# Substitutions in a minibinder against a hydrogenase maturation protease

Our target was a hydrogenase maturation protease from Cyanobacteriota.

Target sequence: MNSNISPILQTQNKSFIVIGYGNDLRSDDGIGPRVAAEVEAWRMPNVKSLAVHQLTPEIADTIKDVYGVIFVDACQLPDVQEVQVLTIEPEETGKSMTHNVDPRSLLALSQTLYNSHPHAWCINVPAINFEMGETLSPIAETGVSQALEKINFILRQQTDLHEI

Starting minibinder sequence: SKAAEPRALRRRFMPTLRELIAIGEEGTPEAEARAQAVIREKIKDPVIYNFVRGLDLEGYKRFLAILEAQSAAEN

Predicted starting complex, target first:
């Protein structure tokens, strides 16, 4: 409402949201939601989490005012053995869109609708089993732990480097 | 300038979304073709175009709800 929250409170922490996506009824495709749930359990005031089956256009509104968004998804690539962390920028991926919403297109939508987008990372977690089921494979469990370490590193790096 | 452009874009786009919703709610066999024709004719922003052409009726409604909430907050 009004307004003048103390300047000290306004500058305490950069805000982040972790969005883990995938179908948690499809075994390793539940990696994203699992990571989001683990981040929620950290109970950090400046970090929110969202677990969803798939990315949707309204997420562009959800992310428009945060400092950073971290997307977490299962990745089934034969050559990928470790969690990958990529910084991403808004793109024109909509040129190839048929029905998929992806992180880069959400950033582009946020930029178009709100003239802003957060800093953004994608964390790709290796996955091997997408059959019906709610249990993560041992490789996926290791990947969840690694993703959590990468998220924590991002959060500390982005917060600690700007102490002015 | 940049802030004003996104606001104007949202306001121009909202009536098009309402038209798409009305077409979808009529439920005629021609609804999809009519919606795509409206999209091609009226949506000039390439990012918005690519999102909207892939949406269904519920997608149009969710997108409009986002824009309506933002418009209310700007008042």
């Amino acid at each position: 409402m009004n307004s003048n929250i103390s300047p000290i409170l306004q500058t305490q922490n950069k805000s982040f949201i972790v969005i883990g996506y995938g179908n948690d009824l499809r075994s390793d495709d539940g990696i994203g939601p699992r990571v989001a749930a683990e981040v929620e359990a950290w109970r950090m005031p400046n970090v929110k989490s969202l677990a969803v089956h798939q990315l949707t256009p309204e997420i562009a509104d959800t992310i428009k005012d945060v400092y950073g968004v971290i997307f977490v998804d299962a990745c089934q690539l034969p050559d990928v053995q470790e969690v990958q962390v990529l910084t991403i920028e808004p793109e024109e991926t909509g040129k190839s869109m048929t029905h998929n919403v992806d992180p880069r297109s959400l950033l582009a939508l946020s930029q178009t609708l709100y003239n802003s987008h957060p800093h953004a990372w994608c964390i790709n977690v290796p996955a091997i089993n997408f059959e019906m089921g709610e249990t993560l494979s041992p490789i996926a469990e290791t990947g969840v732990s690694q993703a959590l370490e990468k998220i924590n590193f991002i959060l500390r790096q982005q917060t600690d480097l700007h102490e002015i | 300038s940049k802030a004003a452009e996104p606001r104007a874009l949202r306001r121009r786009f909202m009536p098009t979304l309402r038209e798409l919703i009305a077409i979808g709610e009529e439920g005629t066999p021609e609804a999809e073709a009519r919606a795509q024709a409206v999209i091609r004719e009226k949506i000039k922003d390439p990012v918005i175009y690519n999102f909207v052409r892939g949406l269904d009726l519920e997608g149009y409604k969710r997108f409009l709800a986002i824009l309506e909430a933002q418009s209310a907050a700007e008042n």

All structures and binding effects here were computed rather than measured, and they could be mistaken.

## P6A

When P6A was introduced into the starting sequence, predicted binding improved. In the binder's first helix, the proline had rested against target N115, whereas the alanine lay against target Y114. A compact methyl group may simply have fitted better beside that aromatic residue. This variant became the parent sequence, the best design so far and the one we now compare against.

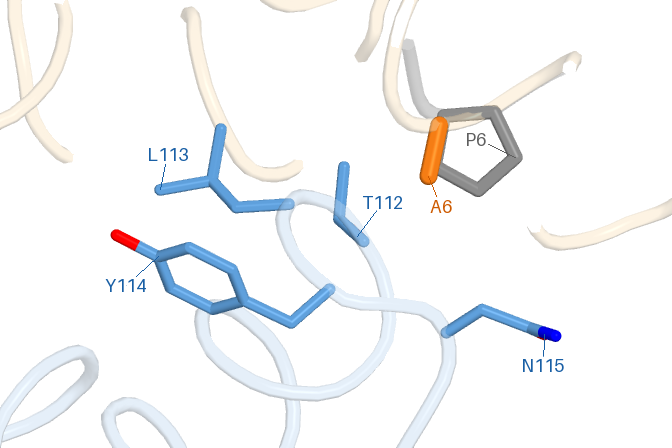
P6A, with the old side chain in gray, the new one in orange, and target T112, L113, Y114 and N115 in blue. Dashes in these pictures mark polar contacts in a single prediction; some don't hold up in repeat predictions, and the text doesn't count them.

## Q70H

Next came Q70H, and this variant was predicted to bind more strongly than the parent sequence. The glutamine, in the binder's fourth helix, had touched target Y114. Histidine kept that contact and also reached target K64, so its small, flat ring plausibly offered a surface to both. Q70H was carried forward with P6A.

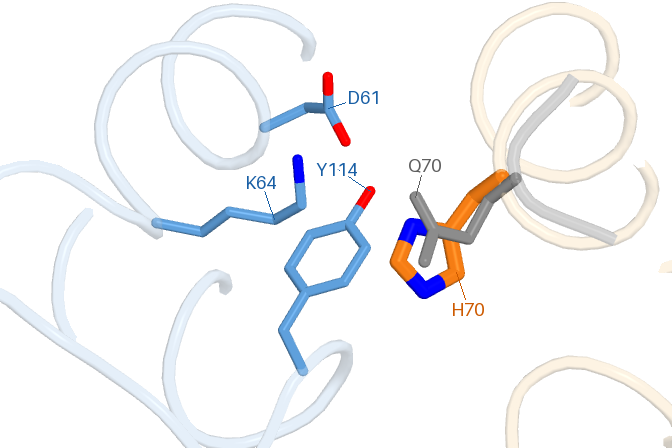
Q70H beside target D61, K64 and Y114.

## H70W

The binder with H70W was expected to bind far less avidly than the parent sequence. Tryptophan still met target K64 and Y114, but notice what happened elsewhere: binder A6 lost target Y114, and binder V47 lost target L109. The larger ring may have pushed other parts of the interface out of position. H70 stayed.

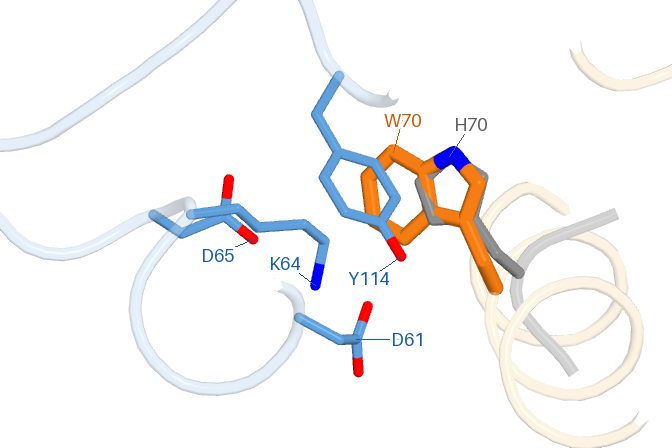
H70W with target D61, K64, D65 and Y114.

## A6G

For A6G, the computed binding outlook was strongly negative. Without its methyl group, binder position 6 gave up target Y114 and only grazed T112 and L113. A new contact between binder F63 and target P57 did not compensate. Glycine probably cost both packing and helix stability, and the parent sequence kept its alanine.

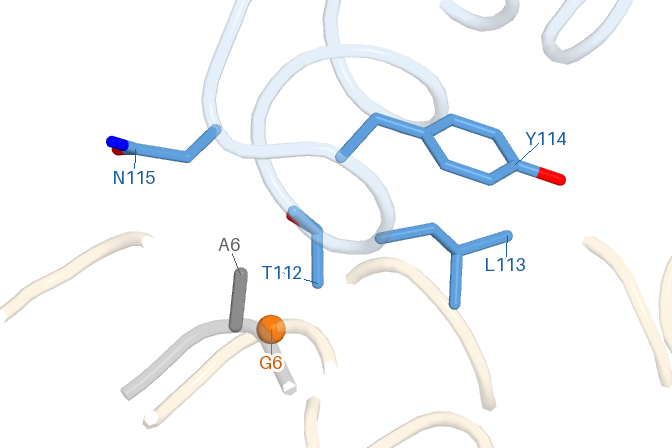
A6G near target T112, L113, Y114 and N115.

## I48R

The predicted outcome of I48R was a large loss of affinity. The isoleucine, in the binder's third helix, had nestled against T112 and L113 on a target helix. The arginine variant could not be placed reliably on the target, so we have no new contacts to interpret. A long, charged side chain presumably suited this largely nonpolar spot poorly, and the substitution was dropped.

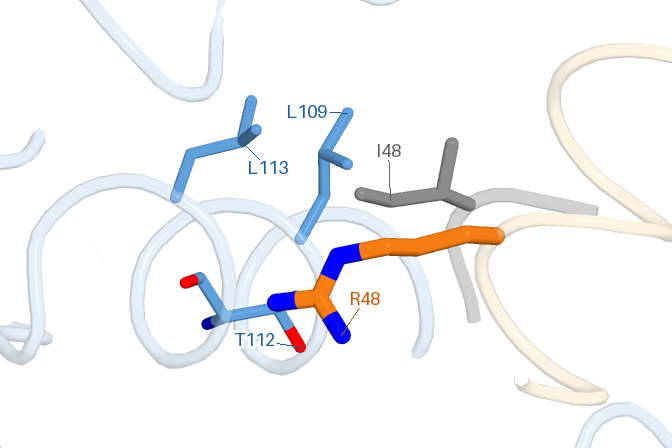
I48R laid onto the parent sequence's pose, with target L109, T112 and L113.

## A6Q

According to the prediction, A6Q made the binder much worse at holding the target. Glutamine traded the contact with target Y114 for one with N115, and it formed hydrogen bonds to the backbone of target Q111 and N115. Elsewhere, binder R62 and F63 gained packing against target E58 and P57, respectively, while binder I48 lost target L113.

Why might extra hydrogen bonds fail to help? Polar groups must shed water to form them, and here the return may have been too small to pay for the lost packing. A6 remained.

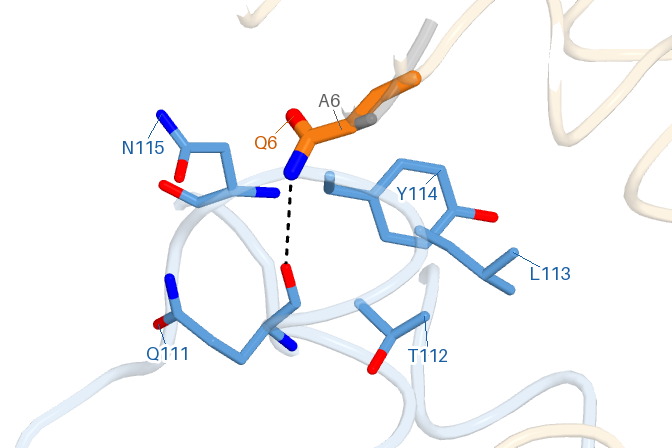
A6Q with target residues Q111 through N115.

## K2I

With K2I placed in the parent sequence, modelled binding declined. The lysine, near the start of the binder's first helix, had only brushed target N115. Isoleucine made fuller contact there, and binder F63 picked up target P57. These contacts did not explain the decline, and K2 was retained.

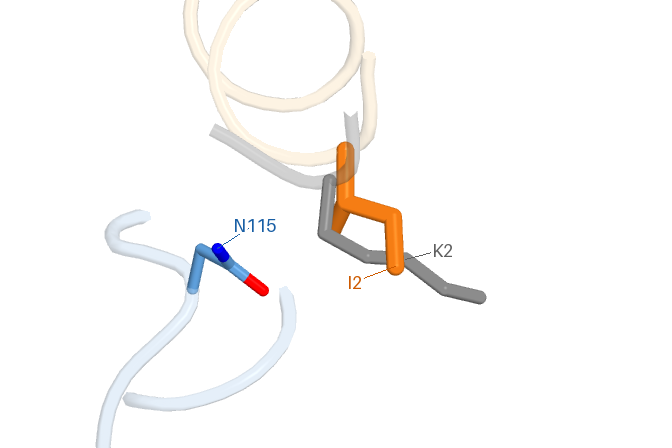
K2I next to target N115.

## I48W

Then came I48W, a variant predicted to bind far more weakly than the parent sequence. Where isoleucine had fitted against target T112 and L113, tryptophan left the binder without a trustworthy placement. Since arginine had also fared badly, we can suspect that the site had little room for a large side chain, charged or not. I48 stayed.

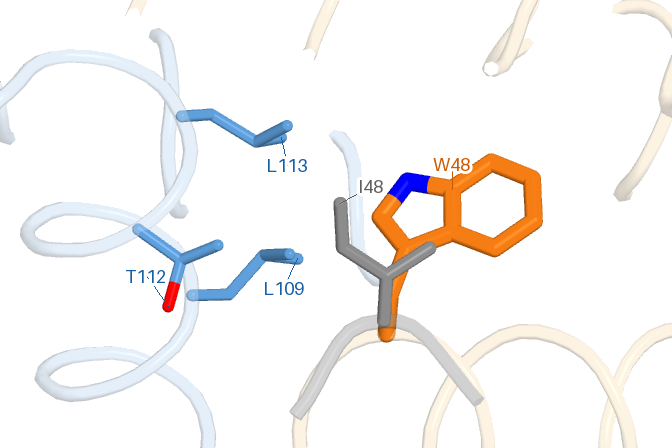
I48W with target L109, T112 and L113.

## I66S

The binder carrying I66S was expected to bind far more avidly than the parent sequence. From the binder's fourth helix, both isoleucine and serine touched target E58 and D61. Around them, binder R62 gained packing against target E58 and binder F63 against target P57, although binder V47 lost target T112.

Consider what the isoleucine had been facing: two acidic residues. Removing a bulky, greasy group from beside them may have eased crowding and left their charges better hydrated. I66S joined P6A/Q70H in the parent sequence.

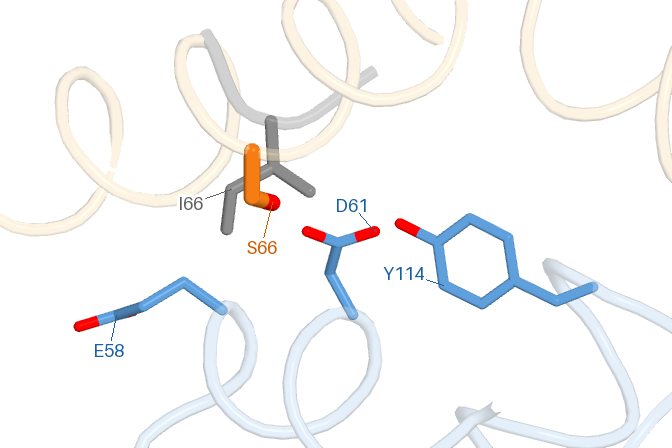
I66S beside target E58, D61 and Y114.

## R62K

The predicted binding outlook for R62K was about neutral. Arginine, in the binder's fourth helix, had both leaned on target E58 and formed a salt bridge with it. Lysine kept only the packing. Perhaps a positive charge nearby was enough without that exact pairing. The parent sequence kept R62.

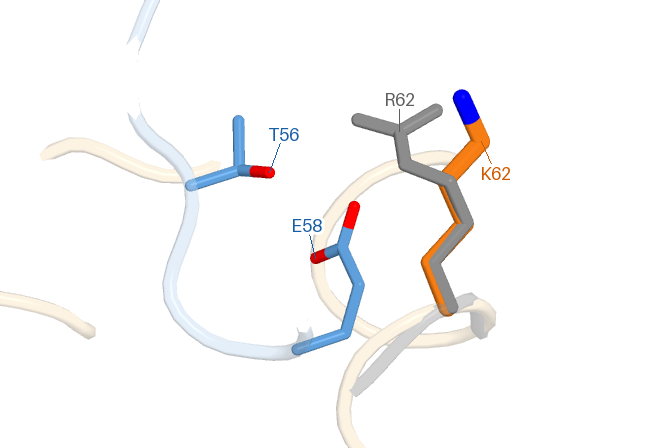
R62K with target T56 and E58.

## L55V

For L55V, the prediction was a loss of affinity. This binder loop residue touched target P57 before and after, so the contacts alone gave no explanation. The shorter valine may have covered the proline ring less fully. L55 was retained.

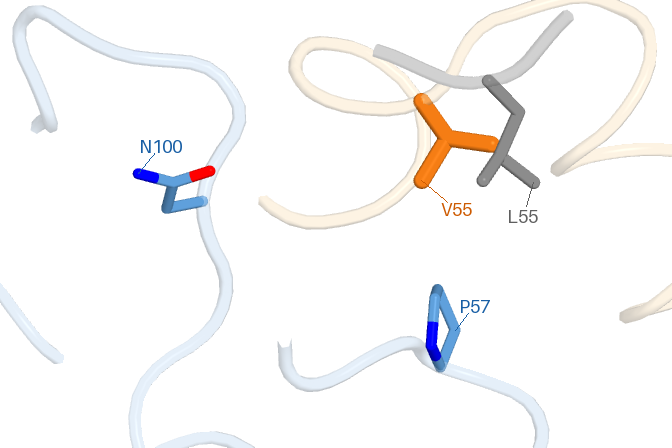
L55V near target P57 and N100.

## L67M

By the prediction, L67M made the binder neither appreciably better nor worse at holding the target. Leucine and methionine each lay against target L113 from the binder's fourth helix, which suggested that either medium-sized hydrophobic side chain could serve. The substitution was not carried forward.

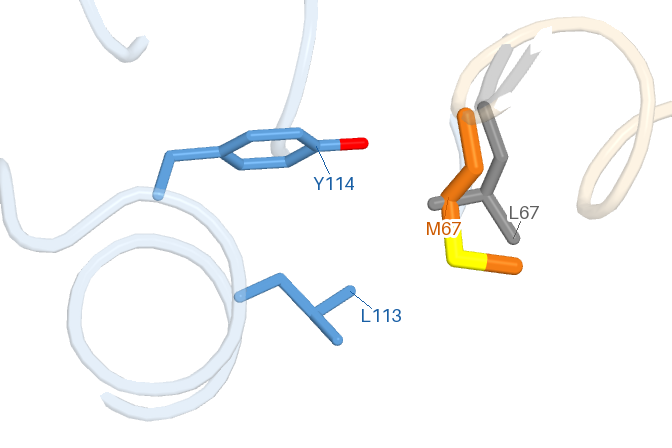
L67M beside target L113 and Y114.

## K2Y

When K2Y entered the parent sequence, predicted binding held roughly steady. Tyrosine, like lysine, only skimmed target N115, while binder V47 gained a contact with target E92. Binder position 2 seemed to lie at the fringe of the interface, where neither substitution had brought a benefit. K2 stayed.

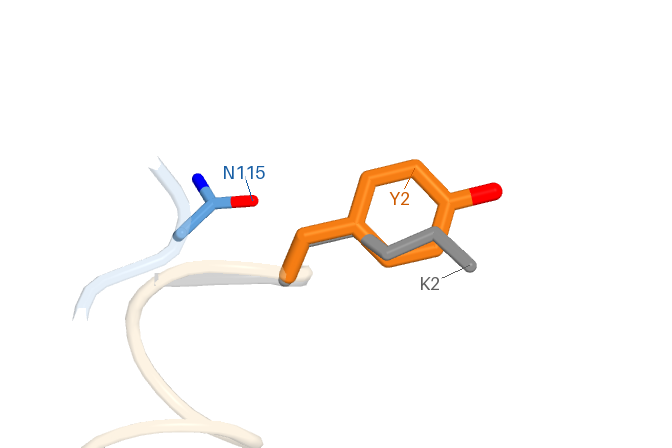
K2Y next to target N115.

## A6L

The A6L variant was computed to bind more weakly than the parent sequence. Leucine kept target Y114 and added N115, which binder K2 now contacted more fully too. However, binder R10 lost its packing against target L113, and binder S66 lost target D61. The longer side chain may have gained local contact at the expense of the wider fit, and it was set aside.

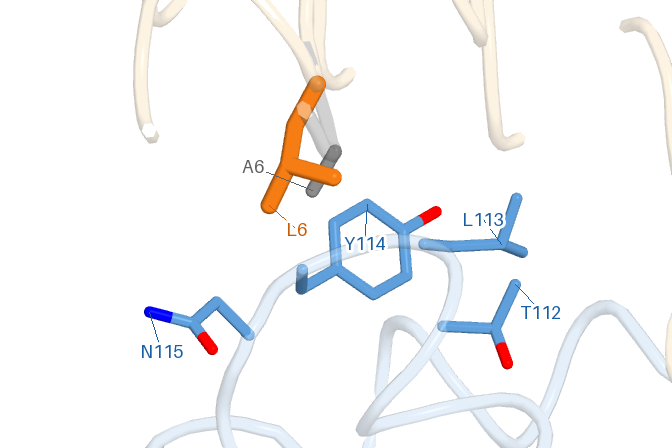
A6L with target T112, L113, Y114 and N115.

## A6V

With A6V, the binder was expected to bind about as avidly as the parent sequence. Valine touched target L113 and N115 as well as Y114, and binder L67 also reached target Y114. Apparently valine was compact enough to fit where leucine had been disruptive, though its extra contacts brought no clear advantage. Alanine was kept.

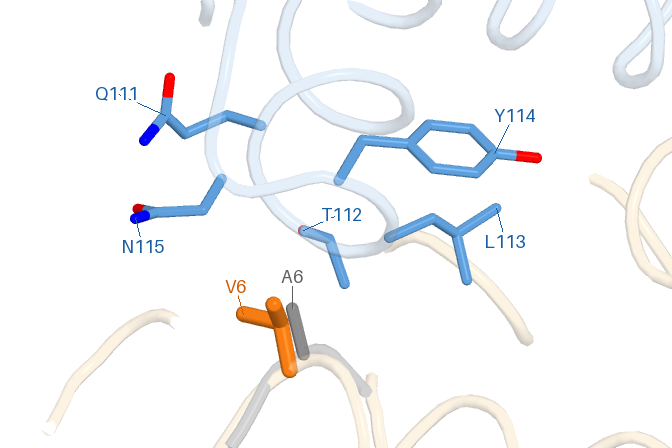
A6V with target residues Q111 through N115.

## S66A

For S66A, the modelled binding outlook was essentially neutral. Alanine preserved the contacts with target E58 and D61, and binder V47 picked up target E92. This comparison helps us interpret I66S: because the hydroxyl seemed dispensable, the earlier gain probably came mainly from removing bulk. S66 remained.

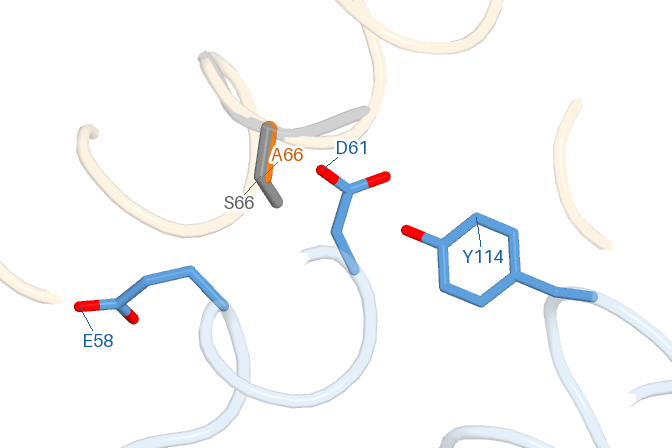
S66A beside target E58, D61 and Y114.

## A6Q

A6Q returned, now in a parent sequence containing S66, and the predicted outcome was a loss of affinity. Glutamine touched target L113 and N115 in place of Y114, this time without the backbone hydrogen bonds. In both backgrounds, then, it gave up Y114, consistent with a poor fit for a long polar side chain. It was again left out.

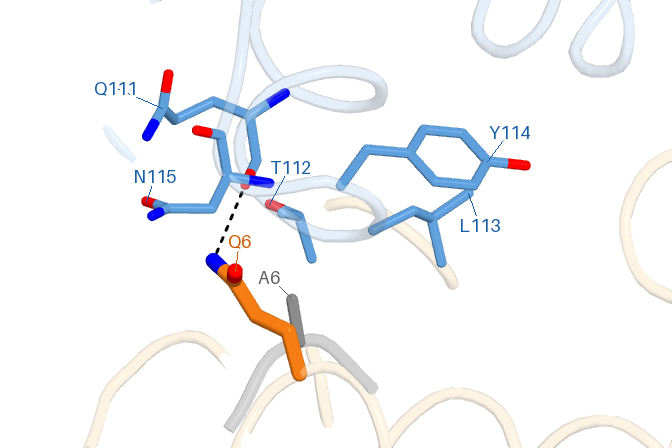
A6Q in the S66 background, with target residues Q111 through N115.

## R10Y

According to the prediction, R10Y left the binder much worse at holding the target. Arginine, in the binder's first helix, had hydrogen-bonded to the backbone of target L113 while lying against L113 and Y114. Tyrosine kept the hydrogen bond but neither packing contact, and binder A6 lost target Y114 as well. A rigid ring probably could not follow the surface as the flexible arginine had. R10 was retained.

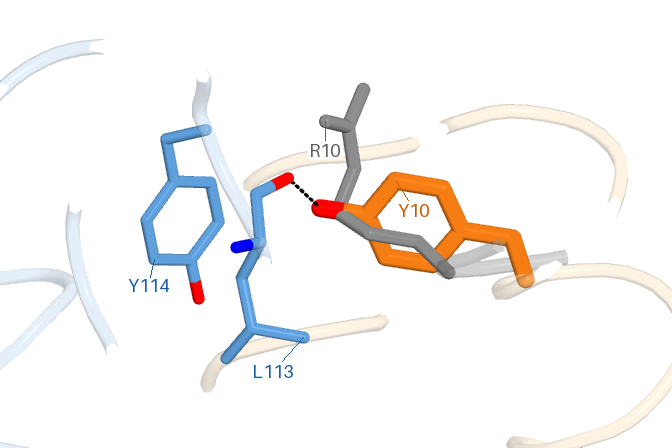
R10Y with target L113 and Y114.

## The resulting design and what the target favored

The best design overall was P6A/I66S/Q70H, which was predicted to bind far better than the starting sequence and had a confidently modelled interface.

Final sequence: SKAAEARALRRRFMPTLRELIAIGEEGTPEAEARAQAVIREKIKDPVIYNFVRGLDLEGYKRFLASLEAHSAAEN

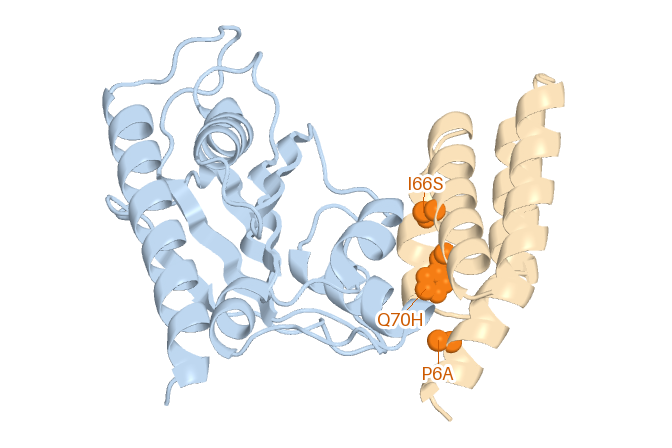
The whole final complex, with the target in pale blue, the binder in pale orange, and binder side chains A6, S66 and H70 as orange spheres.

So what did this target want from a binder? The predictions favored hydrophobic cover over target P57 and the helical stretch from S105 to L113. Binder V47, I48, F51, L55, F63 and L67 supplied it, although V47, F51 and F63 were never varied. Isoleucine was strongly preferred to arginine or tryptophan at binder position 48, and leucine was preferred to valine at 55, while 67 accepted leucine or methionine.

Around target L113 and Y114, the predictions favored a compact alanine or valine at binder position 6, an arginine at 10 that both packed and hydrogen-bonded, and a histidine at 70 that also reached target K64. Facing the acidic target residues E58 and D61, they favored a small serine or alanine at binder position 66, with arginine and lysine serving about equally at 62.

The choices to avoid in the binder were glycine, proline, leucine or glutamine at 6, isoleucine at 2, tyrosine at 10, and excess bulk at 48, 66 or 70. An added contact or hydrogen bond was no guarantee of better predicted binding, and the favored side chains were those whose size and shape appeared to suit the space the target offered.